# Substitution by substitution: a minibinder for a CULT domain

The target is a CULT domain-containing protein from Pseudomonadota.

Target sequence: MQFVLNHYWFKKNEFETDKRFREERKEDLAKERSKKILCKYCKNHITNMDDAILVEDKHTHTFSNPAGYIYTINCYQSAPGCLVAGESTDEFSWFKGYDWQLAFCNSCHEHLGWLFTNGQQFYALISDRLSQDV

Starting minibinder: NERLERFRRLAVGFLERLARERDPARRRAIAREAARKIAEFGPGIPDDDGLERFARRVSRALAEVLAAQ

The two are predicted to dock like this:
Amino acid sequence: MQFVLNHYWFKKNEFETDKRFREERKEDLAKERSKKILCKYCKNHITNMDDAILVEDKHTHTFSNPAGYIYTINCYQSAPGCLVAGESTDEFSWFKGYDWQLAFCNSCHEHLGWLFTNGQQFYALISDRLSQDV
Amino acid sequence: NERLERFRRLAVGFLERLARERDPARRRAIAREAARKIAEFGPGIPDDDGLERFARRVSRALAEVLAAQ
């Protein structure tokens, strides 16, 4: 009886400590994901870390175009700070099956990236045209 | 807004030049020049057959951004 009760208390105490550690980690991750992502040029609020997603198993992709521009893009489910413009097209799409439109900062109109759509949607935003609110 | 004015001039200039040009080779040259100037906006640049569509698409998007002001 005594050994069983001490063992249970020890197991319970480990569980409580492990639970508290996991809760602290969840809070830290939630805080990081609530951070704002801003337009580098005008500091307009574009999206949040919480909106970050994986597309084809990656959040960050690097692509080039034939004119010599190299884009490192980050993927977001939503970007309310963007103004989307132009007709949707699949021409030269980096993501098979997705159409794209241009996405601009809705305040300063800097080109920030693209909205990709295929029944679903995500924003591919050029990482060096964004800054993180610290 | 200097950046928007530059983009406005590109969009209007490209559309006006194409409206006046009938020769297919000259239209392709106009489209290639425009595509080079706006290449940073696209994920890729088409070959010769797609240059006019690409340049028109980007020019139209820039005009939409300017109109939203």
């Amino acid at each position: 009886m005594q050994f069983v009760l001490n063992h249970y208390w020890f197991k319970k105490n480990e569980f409580e400590t492990d639970k508290r550690f996991r809760e602290e980690r969840k809070e830290d991750l939630a805080k990081e994901r609530s951070k704002k992502i801003l337009c580098k040029y005008c500091k307009n609020h574009i999206t949040n870390m919480d909106d970050a997603i994986l597309v084809e198993d990656k959040h960050t992709h690097t692509f080039s175009n034939p004119a010599g521009y190299i884009y490192t893009i980050n993927c977001y489910q939503s970007a309310p700070g963007c103004l989307v413009a132009g007709e949707s097209t699949d021409e030269f799409s980096w993501f098979k099956g997705y159409d794209w439109q241009l996405a601009f900062c809705n305040s300063c109109h800097e080109h920030l990236g693209w909205l990709f759509t295929n029944g679903q949607q995500f924003y591919a935003l050029i990482s060096d045209r964004l800054s993180q609110d610290v | 807004n200097e950046r928007l004015e530059r983009f406005r001039r590109l969009a209007v200039g490209f559309l006006e030049r194409l409206a006046r040009e009938r020769d297919p080779a000259r239209r392709r040259a106009i489209a290639r020049e425009a595509a080079r100037k706006i290449a940073e906006f696209g994920p890729g640049i088409p070959d010769d057959d797609g240059l006019e569509r690409f340049a028109r698409r980007v020019s139209r998007a820039l005009a939409e951004v300017l109109a939203a002001q």

Every structure and change in binding described here is a prediction, not a measurement.

## Variant 1: p.Arg57Gln + p.Ala61Ser

In the binder's third helix, Arg57 forms a salt bridge with target Glu91 and touches Thr89, while Ala61 rests on target Ala85. Do these substitutions raise, lower, or preserve binding?

Result: They lower predicted binding, and no reliable pose emerges. Polar serine may suit Ala85 poorly, but its effect cannot be separated from glutamine's. The starting design remains the parent sequence, the best so far.

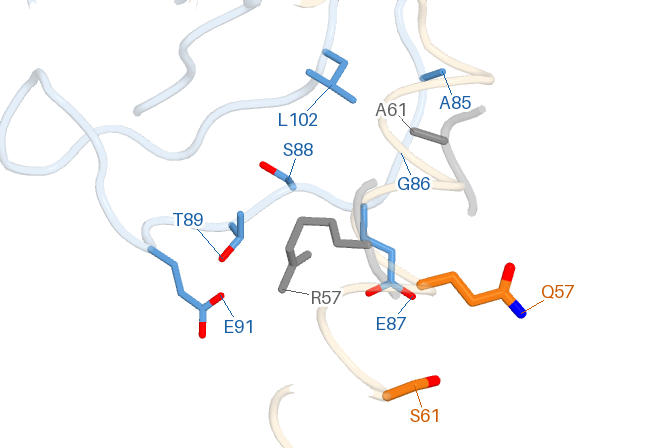
p.Arg57Gln + p.Ala61Ser overlaid on the parent pose near target Ala85 and Glu91, with old side chains gray, new ones orange and target residues blue. Each close-up shows one of several predicted models, with close polar atoms joined by dashes; the text counts only contacts that most of the models share.

## Variant 2: p.Arg57Lys + p.Glu64Asp + p.Val65Ala

Along the same helix, Arg57 pairs with target Glu91, Glu64 meets target Ala85 and Gly86, and Val65 nestles against target Leu83, Phe104 and His109. Is binding increased, decreased, or unchanged?

Result: Decreased in the prediction, with the binder's placement uncertain. Charges are conserved, so shorter reach or lost hydrophobic packing may be responsible.

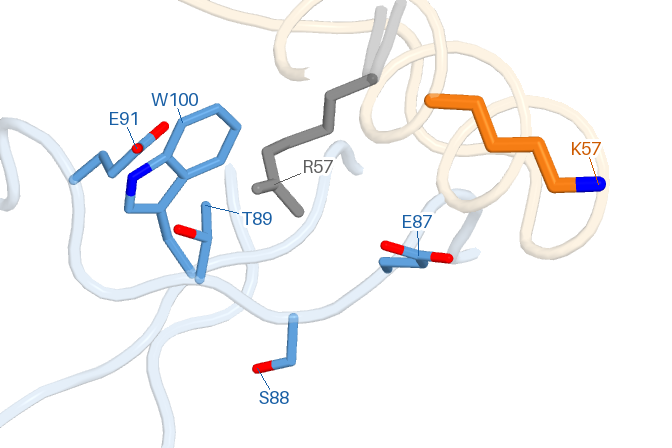
p.Arg57Lys overlaid on the parent pose near target Thr89 and Glu91.

## Variant 3: p.Ala34Glu + p.Glu40Pro + p.Phe54Tyr

Binder Glu40, late in helix 2, leans on target Tyr69 and hydrogen-bonds through its backbone to Tyr71. Binder Ala34 and Phe54 make no lasting contact. Does this trio cost us any binding?

Result: No, it gains predicted binding and becomes the parent sequence. Pro40 keeps glutamate's contacts, and binder Arg36 adds a backbone hydrogen bond to target Tyr69. Proline may stiffen the helix end, though Glu34 and Tyr54 could contribute without steadily touching the target.

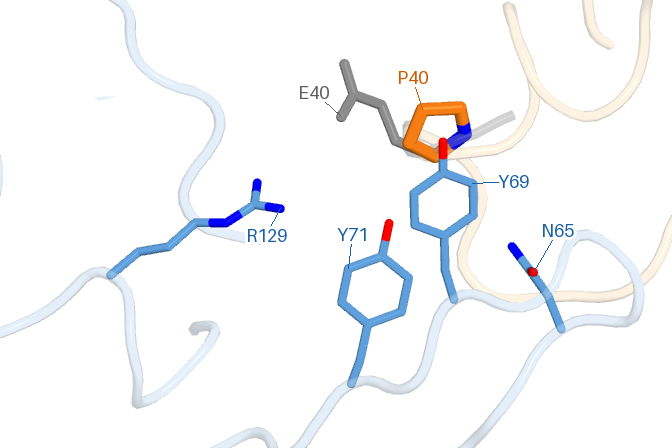
p.Glu40Pro beside target Asn65, Tyr69 and Tyr71.

## Variant 4: p.Gly42Glu

Gly42, in the binder loop after helix 2, grazes target Asn65, Tyr71, Trp94, Trp100 and Trp114. Consider glutamate here: does it raise, lower, or preserve binding?

Result: It lowers predicted binding sharply, leaving no convincing pose. This aromatic pocket probably has little room for a long side chain and little to offset a buried charge.

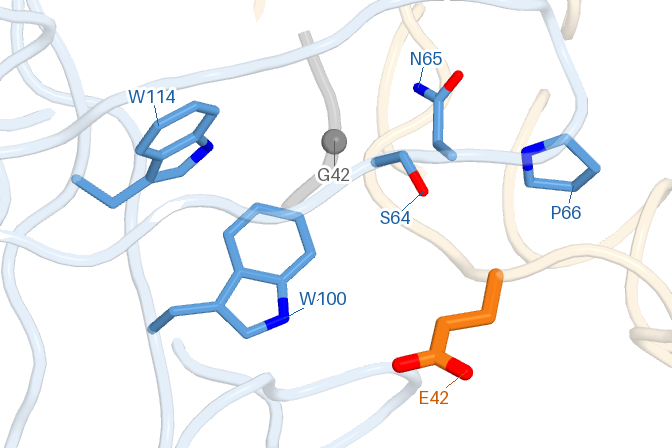
p.Gly42Glu overlaid on the parent pose near target Asn65, Trp100 and Trp114.

## Variant 5: p.Ala39Trp + p.Pro46Trp + p.Gln69Thr

The backbone of Ala39, in binder helix 2, bonds to target Asn65. Loop residue Pro46 touches target Phe92, and terminal Gln69 touches target His109. Is binding increased, decreased, or unchanged?

Result: Greatly decreased, as modelled, with no dependable pose. The bulky tryptophans may crowd a close-fitting surface.

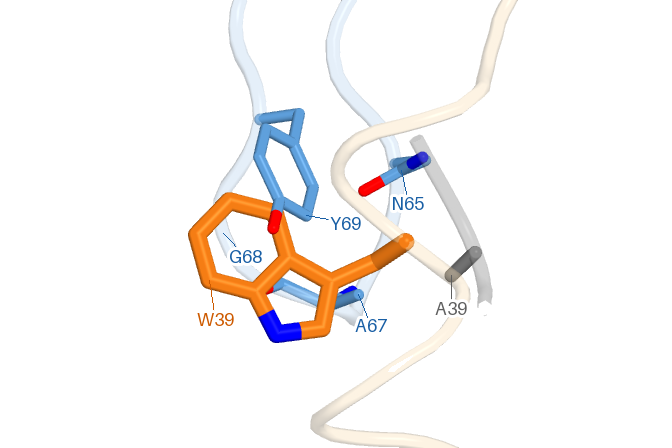
p.Ala39Trp overlaid on the parent pose near target Asn65, Ala67 and Tyr69.

## Variant 6: p.Arg3Met + p.Pro46Arg + p.Arg57Pro

Binder Arg3, in helix 1, and Arg57 form salt bridges with target Glu110 and Glu91 respectively, while Pro46 lies against target Phe92. Does replacing them cost us anything?

Result: Yes, much predicted binding is lost, along with any clear pose. A mid-helix proline could distort helix 3, and losing the Glu110 pairing may add to the damage.

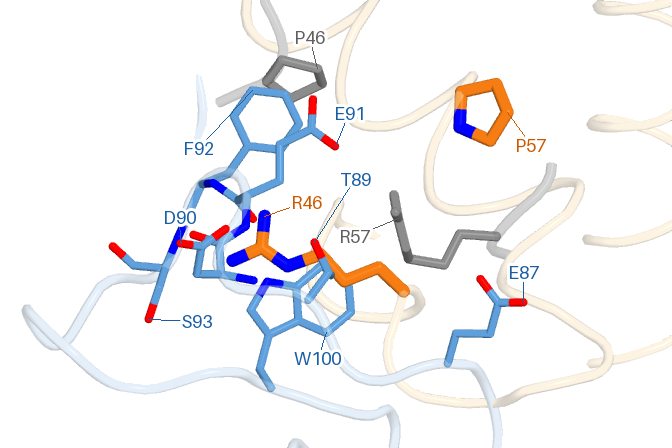
p.Pro46Arg + p.Arg57Pro overlaid on the parent pose near target Glu91 and Phe92.

## Variant 7: p.Arg57Val

Binder Arg57 still touches target Thr89 and pairs with Glu91. Does valine alone raise, lower, or preserve binding?

Result: It raises predicted binding substantially and joins the parent sequence. Val57 sits against target Glu91 and Phe92, while binder Asn1 and Arg3 pick up contacts with target His109. The salt bridge is evidently dispensable, and a compact nonpolar side chain seems to fit better.

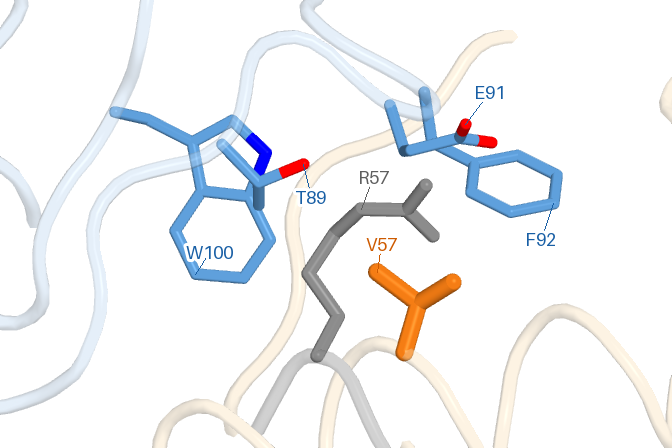
p.Arg57Val near target Glu91 and Phe92, with the old binder overlaid on the new pose.

## Variant 8: p.Phe7Ile + p.Glu33Asp + p.Gly42Ala

Phe7 in binder helix 1 contacts target Phe104, and Gly42's backbone now bonds to target Asn65. Glu33 in helix 2 has no regular target partner. Is binding increased, decreased, or unchanged?

Result: Strongly decreased in the prediction, and the pose shifts. Ala42 keeps the bond and reaches target Trp100, but Ile7 loses Phe104. That missing aromatic contact is a plausible, though unisolated, cause.

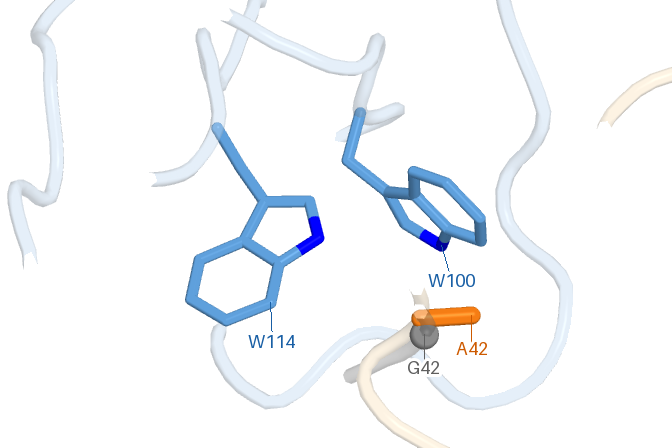
p.Gly42Ala beside target Trp100 and Trp114.

## Variant 9: p.Gly42Ala + p.Asp48Glu

Binder Gly42, bonded to target Asn65, now changes alongside Asp48, a loop residue without persistent target contact. Does this cost us any binding?

Result: No, predicted binding improves, and both substitutions carry forward. In a shifted pose, Ala42 only brushes the target and Glu48 stays unengaged. Binder Phe41 gains packing against target Leu102, and Pro43 bonds backbone to backbone with target Trp94, which may explain the gain. Variant 8's loss therefore probably involves its other substitutions.

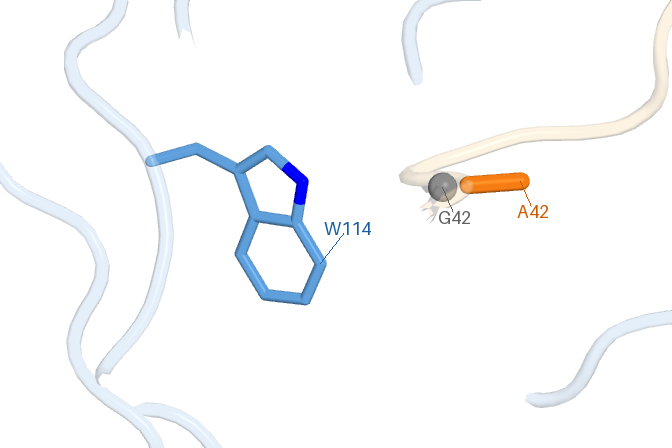
p.Gly42Ala beside target Trp114.

## Variant 10: p.Arg3Leu + p.Pro43Ala + p.Ile45Asn

Binder Arg3 engages target Cys108 and Glu110. In the loop, Pro43 sits among target Trp94, Trp100 and Trp114, and Ile45 skims target Pro66 and Phe92. Do the substitutions raise, lower, or preserve binding?

Result: They lower computed binding markedly. Ala43 still meets the tryptophans and Asn45 bonds to the backbone of target Phe92, but binder Gly44 and Tyr54 lose their hold on that residue. Leu3 also cannot form a salt bridge. These losses may outweigh the new contacts.

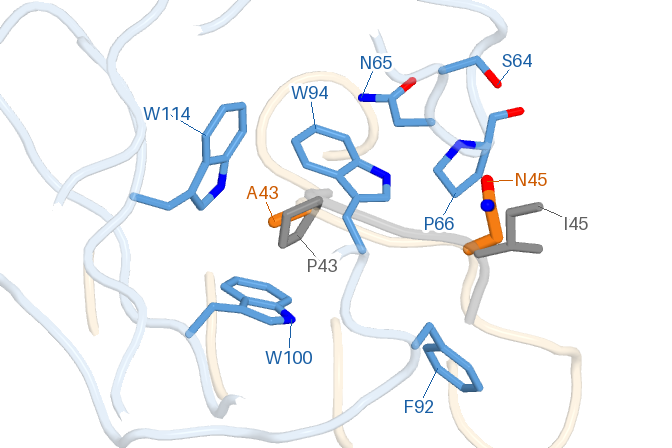
p.Pro43Ala + p.Ile45Asn among target Pro66, Phe92, Trp94, Trp100 and Trp114.

## Variant 11: p.Arg3Asp + p.Ile45Lys + p.Tyr54Met

Binder Arg3 pairs with target Glu110, Ile45 makes only glancing contact, and Tyr54 in helix 3 lies against target Phe92 and Trp100. Is binding increased, decreased, or unchanged?

Result: Predicted binding is much decreased. Asp3 disengages, Lys45 stays peripheral, and Met54 keeps Phe92 but loses Trp100. Repulsion from Glu110 and reduced aromatic packing are both plausible reasons.

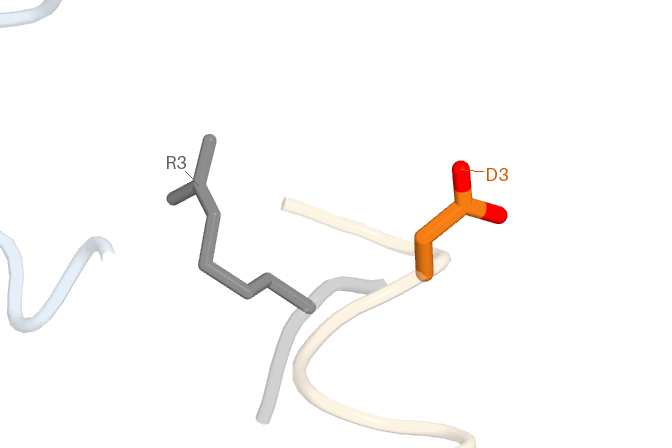
p.Arg3Asp with the old binder overlaid on the new pose and no target residue close enough to draw.

## Variant 12: p.Pro43Arg + p.Gly44Ala

Binder Pro43 occupies the tryptophan pocket, and Gly44 bonds backbone to backbone with target Phe92. Does changing both cost us anything?

Result: Yes, predicted binding falls steeply, and the binder cannot be placed reliably. Arginine may overfill the pocket, while alanine may resist a turn that glycine makes easily.

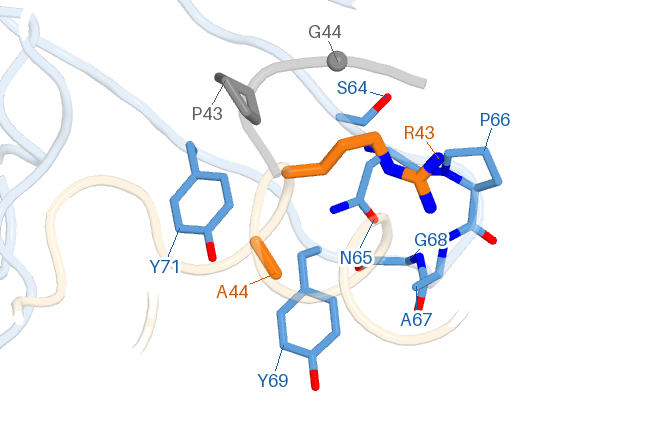
p.Pro43Arg + p.Gly44Ala overlaid on the parent pose near target Asn65, Pro66 and Tyr71.

## Variant 13: p.Ala42Val + p.Ile45Val

In the binder loop, Ala42 lightly touches target Asn65, Trp94 and Trp114, and Ile45 grazes target Pro66 and Phe92. Do valines raise, lower, or preserve binding?

Result: They lower modelled binding. Val42 gains packing against Pro66 and Val45 remains marginal, so the contacts do not explain the decline.

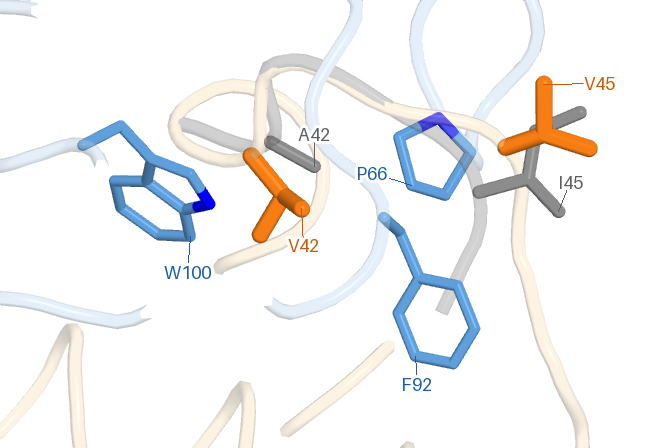
p.Ala42Val + p.Ile45Val near target Pro66, Phe92 and Trp100.

## Variant 14: p.Ala29Arg + p.Ala31Glu + p.Leu51Val

Binder Ala29 and Ala31 in helix 2, and Leu51 in helix 3, make no consistent target contact. Is binding increased, decreased, or unchanged?

Result: Increased in the prediction, making this the parent sequence. Of the new residues, only Val51 even brushes the target, at Phe92. Elsewhere, binder Leu4 reaches target Glu110 and Val58 reaches target Trp100, although Phe7 leaves target Phe104. The benefit may be indirect, through how the helices settle.

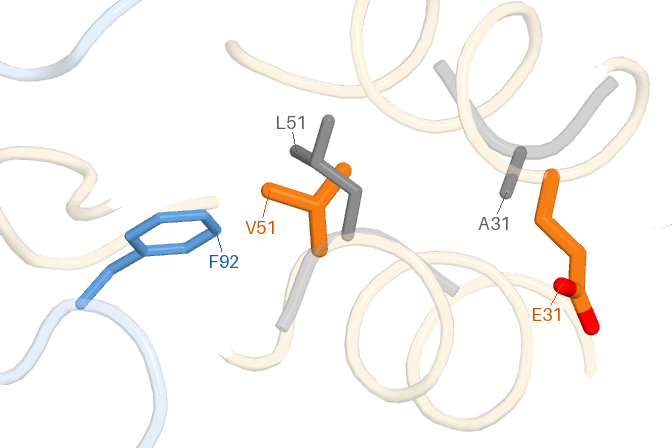
p.Leu51Val + p.Ala31Glu shown with target Phe92.

## Variant 15: p.Pro40Ala + p.Ile45Val + p.Arg60Trp

Binder Pro40 rests on target Ala67 and Tyr69 and bonds through its backbone to Asn65 and Tyr71. Binder Ile45 and Arg60 only skim the target. Does this set cost us any binding?

Result: Yes, a large loss is predicted. Ala40 retains Tyr69 and Tyr71 but loses Asn65 and Ala67, while Val45 and Trp60 stay peripheral. This suggests, without isolating it, a role for proline's ring.

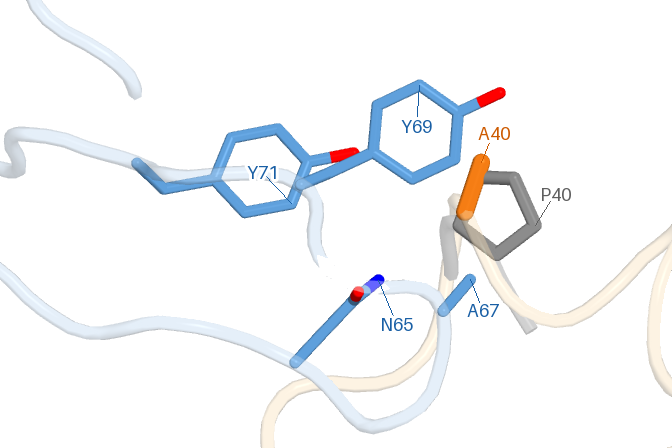
p.Pro40Ala beside target Asn65, Ala67, Tyr69 and Tyr71.

## Variant 16: p.Ala42Gln + p.Val57Leu

Binder Ala42 now fits against target Pro66 and Phe92, and Val57 against target Glu87 and Thr89. Do longer side chains raise, lower, or preserve binding?

Result: They lower predicted binding considerably. Leu57 keeps valine's partners, whereas Gln42 trades its packing for a backbone bond to target Asn65. Poor fit at position 42 seems the likelier cause.

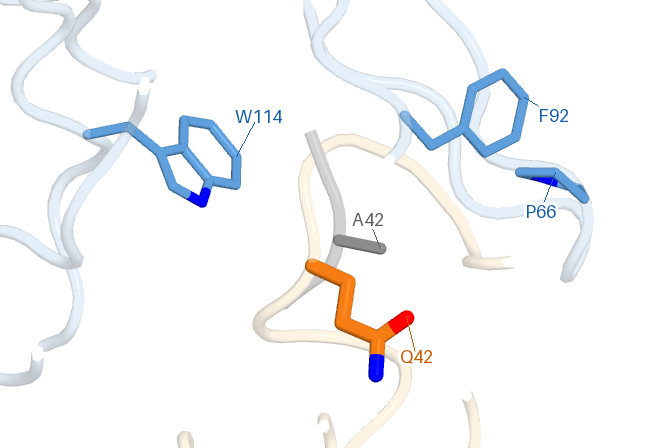
p.Ala42Gln near target Pro66, Phe92 and Trp114.

## Variant 17: p.Leu4Asn + p.Ala42Phe

Leu4 in binder helix 1 touches target Glu110, and Ala42 contacts target Pro66 and Phe92. Does this pair cost us anything?

Result: Yes, computed binding drops heavily, with no trustworthy pose. Phenylalanine probably crowds the loop, though losing leucine's packing may also matter.

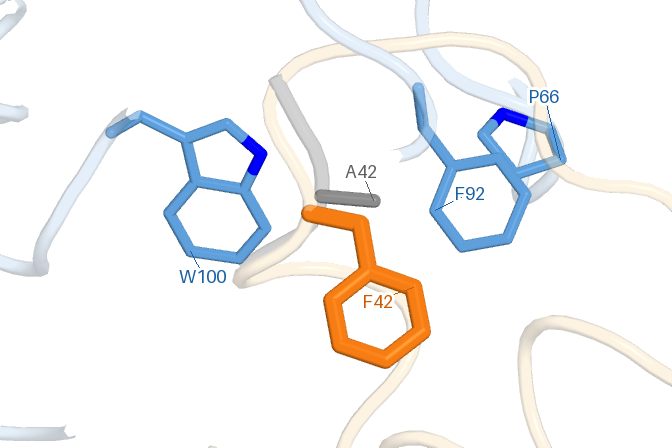
p.Ala42Phe overlaid on the parent pose near target Pro66, Phe92 and Trp100.

## What this target wants from a binder

The best design is variant 14, predicted to bind far better than the start. It carries p.Ala29Arg + p.Ala31Glu + p.Ala34Glu + p.Glu40Pro + p.Gly42Ala + p.Asp48Glu + p.Leu51Val + p.Phe54Tyr + p.Arg57Val.

Final minibinder: NERLERFRRLAVGFLERLARERDPARRRRIEREEARKIAPFAPGIPDEDGVERYARVVSRALAEVLAAQ

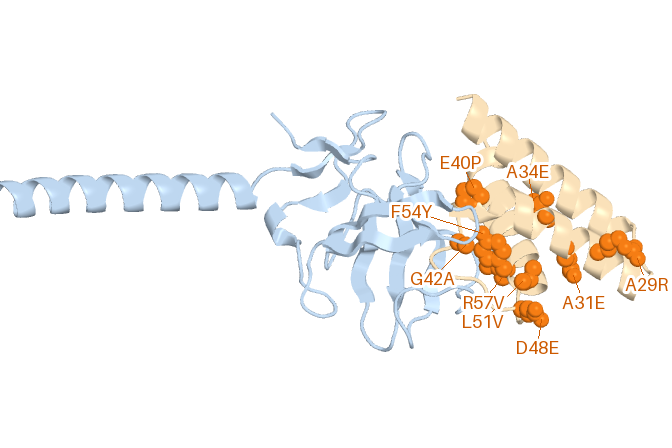
The final complex, with the target pale blue, the binder pale orange and side chains that differ from the start as orange spheres.

The predictions favor a closely fitted binder segment from Ala39 to Gly44, whose backbone bonds to target Asn65, Tyr71, Phe92, Trp94 and Trp114. Pro40 rests on target Tyr69, aromatic Phe41 on target Leu102 and His111, and Pro43 within the tryptophan pocket. Position 42 appears to need a small residue, since every variant with something larger than alanine there fares worse.

Along helix 3, they favor aromatic Tyr54 against target Phe92 and Trp100, compact Val57 near target Thr89, and hydrophobic Leu62 and Val65 against target Phe104. Binder Arg3 and Arg53 complement target Glu110 and Glu91. Only valine at 57 shows its benefit in isolation, and the other gains come in groups.

The predictions argue against bulk or charge at the pocket and, more tentatively, against proline within helix 3 or removing the positive charge at binder position 3.